User: The target is toxin CcdB from Betaproteobacteria: MAQYDVFANPSASSAAGIPYVVVIQSDLLDALATRLTLPLARLDFAGKVPAKLCPVVTVKGQRLNALAHYASPLPARLLRQPVDNVAEQAGVLVAALDVVLSGV

The starting antibody Fv, numbered sequentially along each chain, is: VH: QVQLVQSGAEVKKPGASVKVSCKASGYTPHILDIHWVRQAPGQGLEWMGRIFPAFGTTKYAPRLQDRVTMTRDTSTSTVYMELSSLRSEDTAVYYCARDDFTDGFYWGQGTTVTVSS VL: DVVMTQSPLSLPVTLGQPASISCKSSQSLVNDDGRIFLNWFQQRPGQSPRRLIYEGSYRSSGVPDRFSGSGSGTDFTLKISRVEAEDVGVYYCMQVLYSPSTFGQGTRLEIK

Modelled complex:
């Protein structure tokens, strides 16, 4: 498991609207039992969202909104088989987290 | 372990409305949704709809969409299901349910709604 | 709506013998990632349902290993390797890929 790894949403019932989560937690914190993640929601499920707070990222060719204000921990044991890694798109994710922390 | 606690049994006349509450204990990750499912006496399970509490986004079964409303109160971790224009065939046990990842799919204790003339 | 068809609807079984329940869907329950959107639930008499199997084949926490799920696409099976007295109840399959989510009719398992 690495920072910016993308995993299938472990909740099958909510996965239709939120197909994936992305790990934003640093690899230096890999001893912890949880990983801080952002939900990656379908554009039509997320609806109208603030562009800086909820940037578009591409996962396996699909465009999704990363919902930074819904960052939440998941047990690391649920995050076993990454389906993608979006480290090359980290800039927009870091900027979104900056909005969460600072408002800008 | 997550507990879903529902409001008590209700007796209603045809044409009335009923509003059932479902309160979740503990932490609720933003990626979870709450389903409402009913079971008429001696019958199988019928999916009524779902609410995604973080956004308030809802999806309803087409047969019920004109009569059902699902809402949430994030300050109390409570979701609500309201069914209007009640008929005798709406007599059922009404369940809320939450998919708690791979660890479980947890159901409330059920709320009996009886519609009688 | 996706139709979920269970068979048999009534299943009398001798204690200690295997049981098998079929669930067929009118559309494939497999998405582009290969995930299977099929759950199995057990409802004991007088109780709320509980999930036994998720994603077609994975046991939920606390579910005994005598329960197993298999299948893909449109054809799914729940098996109990050795039926115990506590297994009496009604079993439902449920699909969660398409809206509305839908259940099978239920299979009543009884000890004969």
């Amino acid at each position: 498991m690495a920072q910016y790894d993308v995993f299938a949403n472990p909740s099958a019932s909510s996965a239709a609207g939120i197909p994936y989560v992305v790990v934003i937690q640093s690899d230096l914190l890999d001893a912890l039992a949880t990983r801080l993640t952002l939900p990656l929601a379908r554009l039509d499920f997320a609806g109208k969202v603030p562009a800086k707070l909820c940037p578009v990222v591409t996962v396996k060719g699909q465009r999704l909104n990363a919902l930074a204000h819904y960052a939440s921990p998941l047990p690391a044991r649920l995050l076993r088989q990454p389906v993608d890694n979006v480290a090359e798109q980290a800039g927009v994710l870091v900027a979104a987290l900056d909005v969460v922390l600072s408002g800008v | 372990q997550v507990q879903l606690v529902q409001s008590g049994a209700e007796v209603k006349k045809p044409g009335a409305s009923v509003k059932v509450s479902c309160k979740a204990s503990g932490y609720t990750p933003h990626i979870l949704d709450i389903h409402w499912v009913r079971q008429a006496p001696g019958q199988g399970l019928e999916w009524m709809g779902r609410i995604f509490p973080a956004f308030g986004t809802t999806k309803y079964a087409p047969r019920l969409q004109d009569r059902v409303t699902m809402t949430r109160d994030t300050s109390t971790s409570t979701v609500y299901m309201e069914l209007s224009s009640l008929r005798s065939e709406d007599t059922a046990v009404y369940y809320c349910a939450r998919d708690d990842f791979t660890d479980g799919f947890y159901w409330g204790q059920g709320t009996t709604v009886t519609v009688s003339s | 709506d996706v139709v979920m068809t269970q068979s048999p609807l009534s299943l009398p079984v001798t204690l200690g013998q295997p049981a098998s329940i079929s669930c067929k869907s009118s559309q494939s329950l497999v998405n582009d990632d290969g995930r299977i959107f099929l759950n199995w639930f057990q409802q004991r008499p007088g109780q709320s349902p509980r999930r036994l199997i998720y994603e077609g084949s994975y046991r939920s926490s606390g579910v005994p290993d005598r329960f197993s799920g298999s299948g893909s696409g449109t054809d799914f099976t729940l098996k109990i390797s050795r039926v115990e007295a506590e297994d009496v109840g009604v079993y439902y399959c449920m699909q969660v890929l398409y809206s509305p989510s839908t259940f099978g009719q239920g299979t009543r398992l009884e000890i004969k």

Reply: All structures and binding effects here, however plausible, are predictions rather than measurements.

User: What happens with heavy-chain T102V plus light-chain R35E?

Reply: These sit in CDR-H3 and CDR-L1, with unknown contacts because the starting design has no reliable placement on CcdB. The pair ranks worse and is dropped. Placement stays uncertain, so contacts cannot explain why.

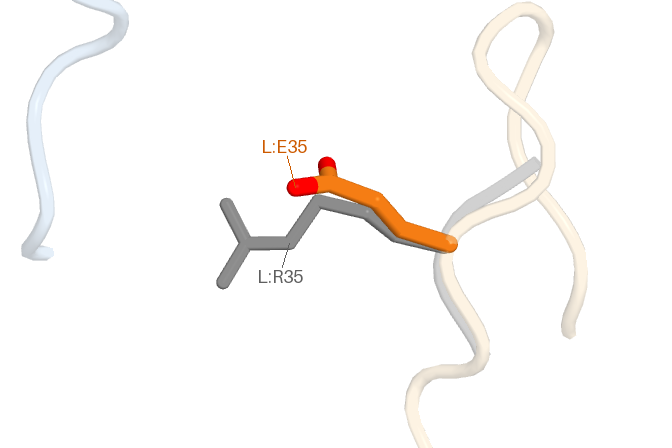
Light-chain R35E, with the old binder overlaid on the new pose, has the old side chain gray and the new orange; target residues, otherwise blue, are too distant to appear. Dashes in these pictures mark polar contacts in a single prediction; some don't hold up in repeat predictions, and the text doesn't count them.

User: And heavy-chain F55R, in CDR-H2?

Reply: F55 has no assignable partners in the starting design. The swap is expected to reduce affinity and is discarded, with the binding mode still unresolved.

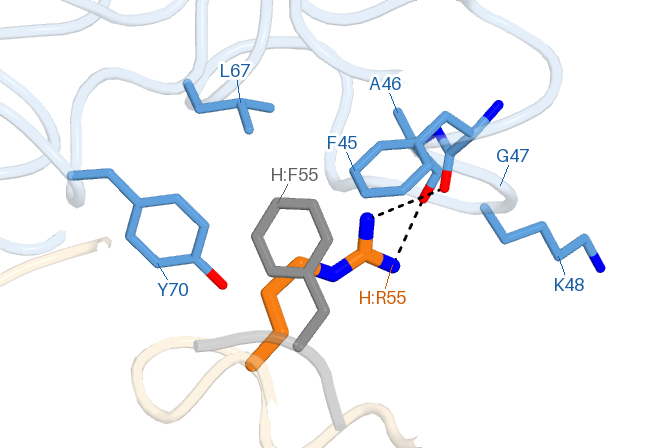
Heavy-chain F55R is shown with target F45, A46, G47, K48, L67 and Y70.

User: What about light-chain D33E and E55M together?

Reply: The original contacts of these CDR-L1 and CDR-L2 residues are likewise unknown. The variant is inferior by the score, with no dependable structure to explain it. The starting design stands.

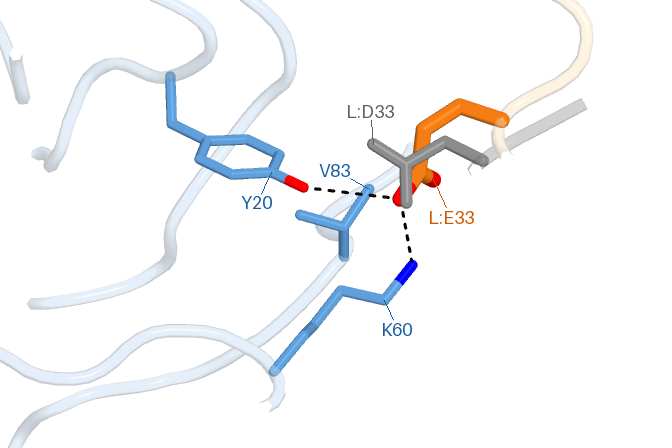
Light-chain D33E appears beside target Y20, K60 and V83.

User: How does heavy-chain D99G fare?

Reply: D99, in CDR-H3, has no trustworthy contacts to compare. The swap ranks better, giving the best design so far. The antibody now has a credible placement, with G99 grazing target S13. Removing a charged side chain may ease the approach in this background.

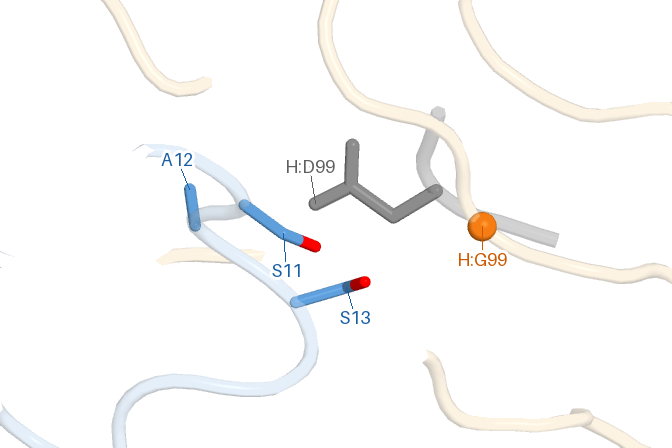
Heavy-chain D99G is drawn with target S11, A12 and S13.

User: What does light-chain R35G do on top of that?

Reply: R35 hydrogen-bonds to the backbone of target N9 and P10. Glycine is predicted to impair binding severely, so R35 stays. The placement becomes unreliable, plausibly because glycine has no side chain to donate those bonds.

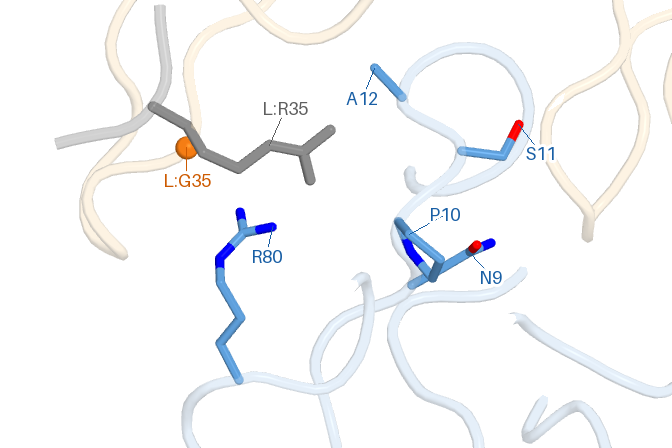
Light-chain R35G is shown with target N9, P10, S11, A12 and R80.

User: And heavy-chain L32Y, in CDR-H1?

Reply: L32 only brushes target S11 and S14. The modelled interface deteriorates, and leucine is retained. No clear pose emerges; perhaps tyrosine is too bulky here.

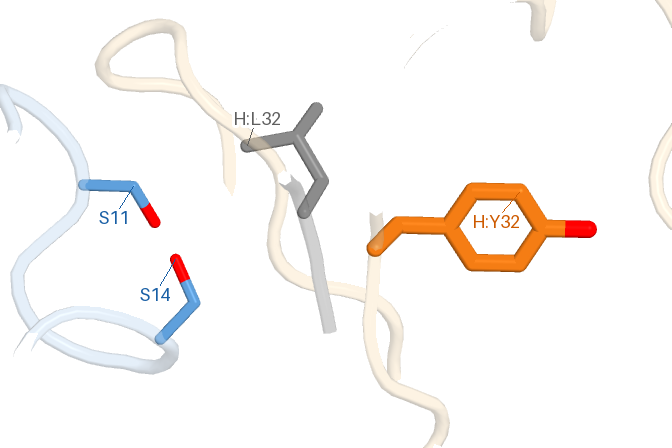
Heavy-chain L32Y appears with target S11 and S14.

User: This round pairs heavy-chain I31W with G99D. What follows?

Reply: I31, in CDR-H1, rests against target L74 and hydrogen-bonds through its backbone to S14, while G99 skims target S13. The pair is expected to enhance affinity and becomes the best design so far.

W31 nestles against target N9, I18, V21, P39 and Y70, and hydrogen-bonds to S72 and the Y70 backbone. The restored D99 contacts and hydrogen-bonds to target S11. Light-chain R35 and V96 gain contacts with target A8 and A12, respectively. Tryptophan's broad ring probably suits this largely nonpolar patch, though this round cannot separate the swaps.

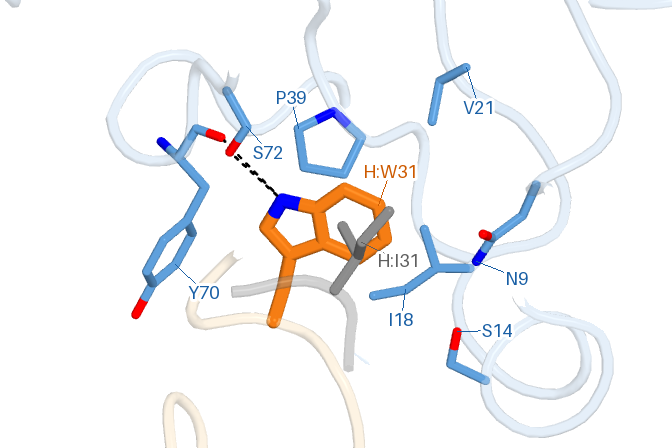
Heavy-chain I31W is drawn among target N9, S14, I18, V21, P39, Y70 and S72.

User: What about heavy-chain W31P?

Reply: W31 holds the packing and hydrogen bonds just described. Proline ranks far worse and is rejected. The pose becomes uncertain, suggesting that it depends on the large ring and its hydrogen bonding; proline may also distort the loop.

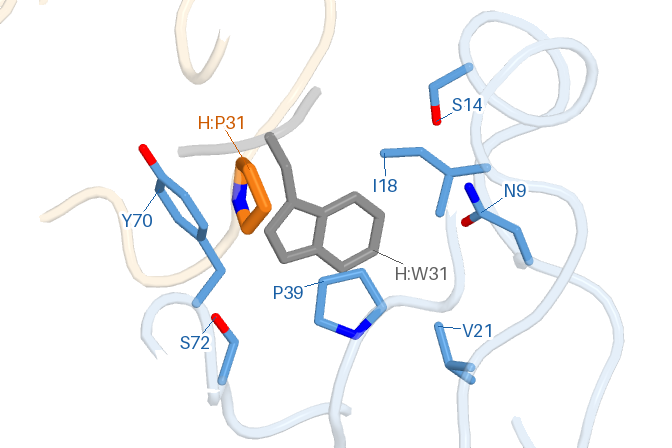
Heavy-chain W31P is drawn among target N9, S14, I18, V21, P39, Y70 and S72.

User: And heavy-chain F52N with light-chain R35Q?

Reply: F52, in CDR-H2, lies against target S14 and F45. R35 touches target A8 and bonds to the N9 backbone. Together the swaps are predicted to improve binding greatly, and both carry forward.

N52 keeps the F45 contact, and Q35 the N9 bond. Heavy-chain H35 gains a hydrogen bond to the target S13 backbone, heavy-chain D33 loses its bond to S13, and light-chain D33 gains contact with target V83. Smaller polar residues may let neighboring loops settle, but neither swap can be credited alone.

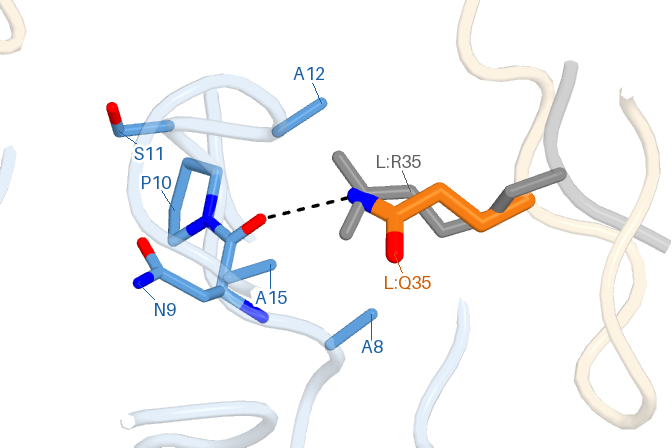
Light-chain R35Q appears with target A8, N9, P10, S11, A12 and A15.

User: How does heavy-chain T102G compare?

Reply: T102 makes only glancing contact with target R77. Glycine is superior by the score and joins the best design so far. It just reaches target P10, while heavy-chain D99 now bonds to target S11 through its backbone instead of its side chain and gains bonds to the A12 and S13 backbone. Glycine's flexibility probably lets CDR-H3 seat more closely.

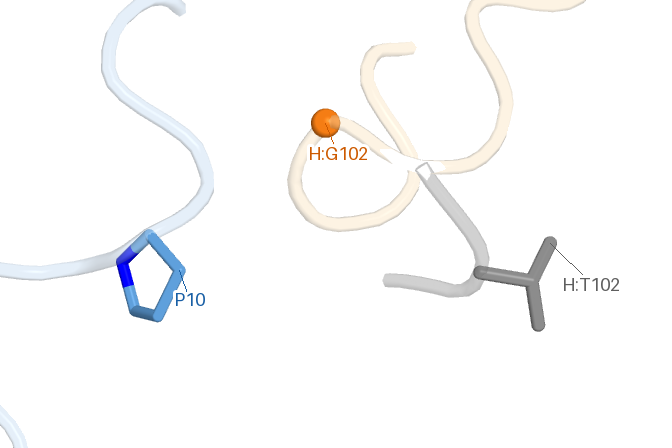
Heavy-chain T102G is shown near target P10, with the old binder overlaid on the new pose.

User: What about heavy-chain T57Y plus D103Y?

Reply: T57, in CDR-H2, touches target F45, and D103, in CDR-H3, forms a salt bridge with target R77. The modelled interface deteriorates, so neither swap is kept. Y57 still meets F45, but Y103 trades the salt bridge for contact with target P75. Heavy-chain F55 gains target Y70, while heavy-chain D99 reverts to its earlier bonding. The polar losses may outweigh the added packing.

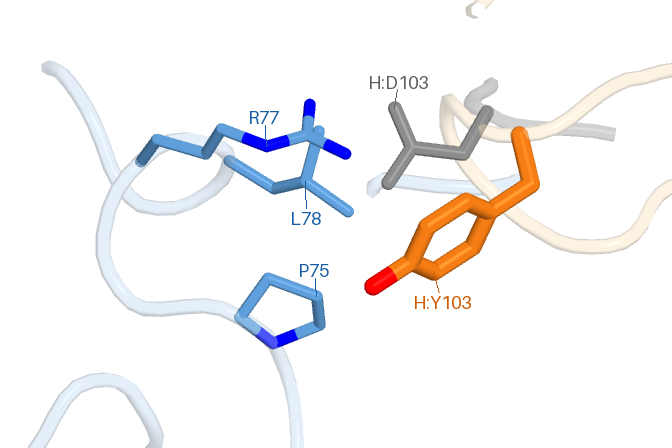
Heavy-chain D103Y appears beside target P75, R77 and L78.

User: And light-chain F37Y, in CDR-L1?

Reply: F37 leans on target A12. The swap is expected to reduce affinity and is dropped. Y37 still meets A12, and light-chain E55 gains a salt bridge with target R80. Light-chain Q35 gains target A8 but loses its N9 backbone bond, which may be the costlier change.

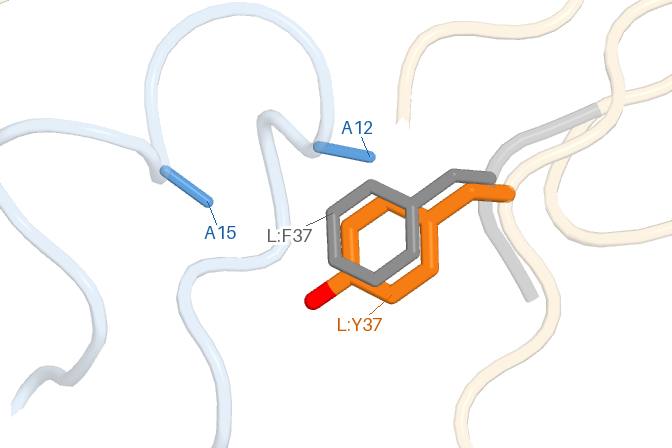
Light-chain F37Y is shown with target A12 and A15.

User: What does heavy-chain D33Q do?

Reply: This CDR-H1 aspartate contacts target S14 and bonds to it through its own backbone. Glutamine ranks worse, so D33 stays. The S14 contacts survive, but heavy-chain H35 and D99 lose their bonds to the target S13 backbone. H35 bonds to that serine's side chain instead, and D99 loses packing there. The longer residue seems to disturb its neighbors.

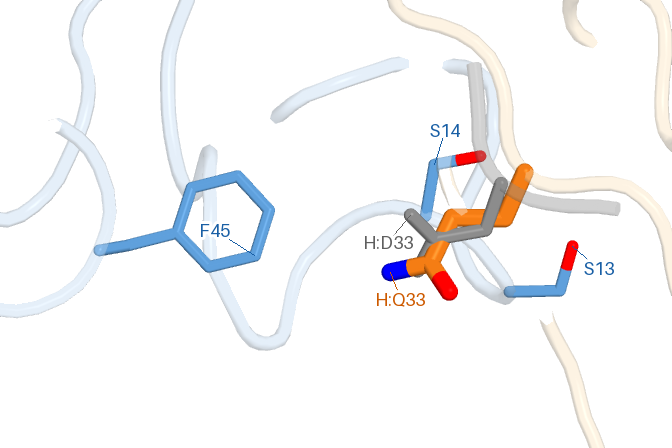
Heavy-chain D33Q is drawn with target S13, S14 and F45.

User: How about heavy-chain A54V, in CDR-H2?

Reply: A54 sits against target Y70. Predicted binding is essentially unchanged, and alanine remains. Valine also meets Y70. Heavy-chain P29 picks up target S72, while heavy-chain W31 exchanges packing against S72 for N9 and V21, apparently without net benefit.

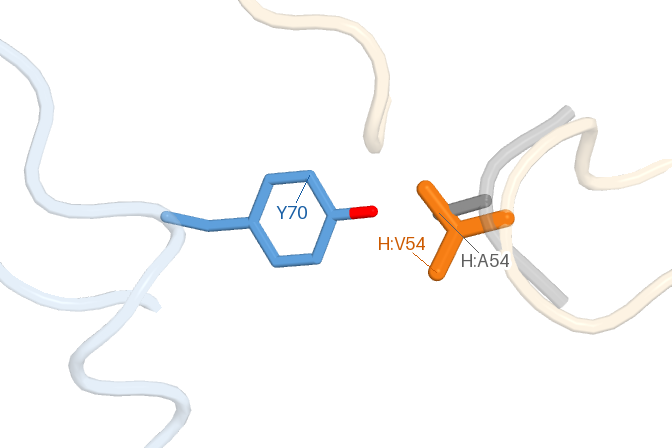
Heavy-chain A54V appears beside target Y70.

User: And heavy-chain A54F with D99Y?

Reply: A54 touches target Y70, while D99 hydrogen-bonds along target S11, A12 and S13. The pair is far inferior by the score and is rejected. No reliable pose remains. Either ring could crowd the interface, and tyrosine probably disrupts the aspartate's bonds.

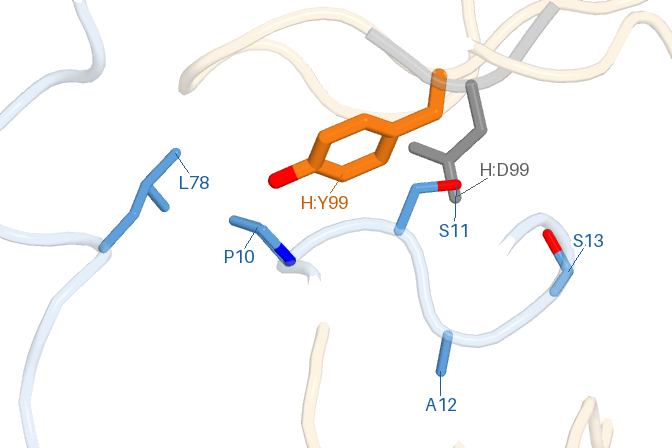
Heavy-chain D99Y is shown with target P10, S11, A12, S13 and L78.

User: Which design is best overall?

Reply: It carries heavy-chain I31W, F52N and T102G with light-chain R35Q, ranks far better than the start, and has a confidently predicted interface: VH: QVQLVQSGAEVKKPGASVKVSCKASGYTPHWLDIHWVRQAPGQGLEWMGRINPAFGTTKYAPRLQDRVTMTRDTSTSTVYMELSSLRSEDTAVYYCARDDFGDGFYWGQGTTVTVSS VL: DVVMTQSPLSLPVTLGQPASISCKSSQSLVNDDGQIFLNWFQQRPGQSPRRLIYEGSYRSSGVPDRFSGSGSGTDFTLKISRVEAEDVGVYYCMQVLYSPSTFGQGTRLEIK

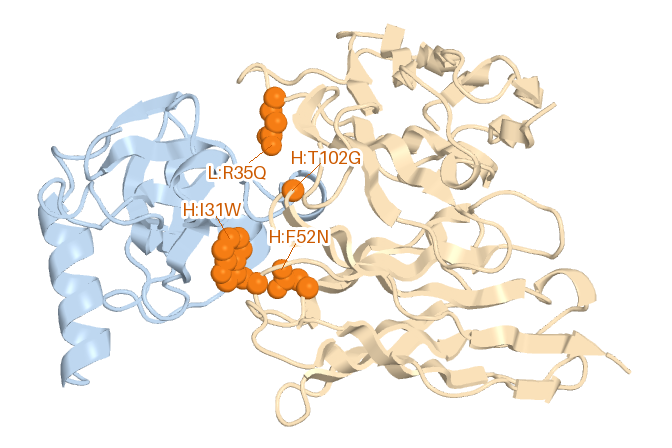
The whole final complex shows the target in pale blue and the binder in pale orange, with side chains that differ from the start as orange spheres.

User: What does this target want from a binder?

Reply: The predictions favor tryptophan at heavy-chain 31, against target I18, P39, Y70 and S72. They also favor hydrogen bonds along target N9 to S14, supplied by heavy-chain D33, H35 and D99 and light-chain Q35, with flexible glycine at heavy-chain 102. D99's value appears to depend on its surroundings, since glycine outranks it in the starting background.

Around this core, heavy-chain N52, F55 and T57 meet target F45, heavy-chain F101 covers target P10 and L74, and nonpolar light-chain F37 and V96 meet target A12. Aspartates at heavy-chain 103 and light-chain 33 pair with target R77 and K60, respectively. Alanine or valine suits heavy-chain 54.

The predictions disfavor proline at heavy-chain 31, tyrosine at 32, glutamine at 33 and arginine at 55, as well as glycine at light-chain 35 and tyrosine at 37. Aromatic swaps at heavy-chain 54, 57, 99 and 103 also look unfavorable, though that evidence comes only from pairs.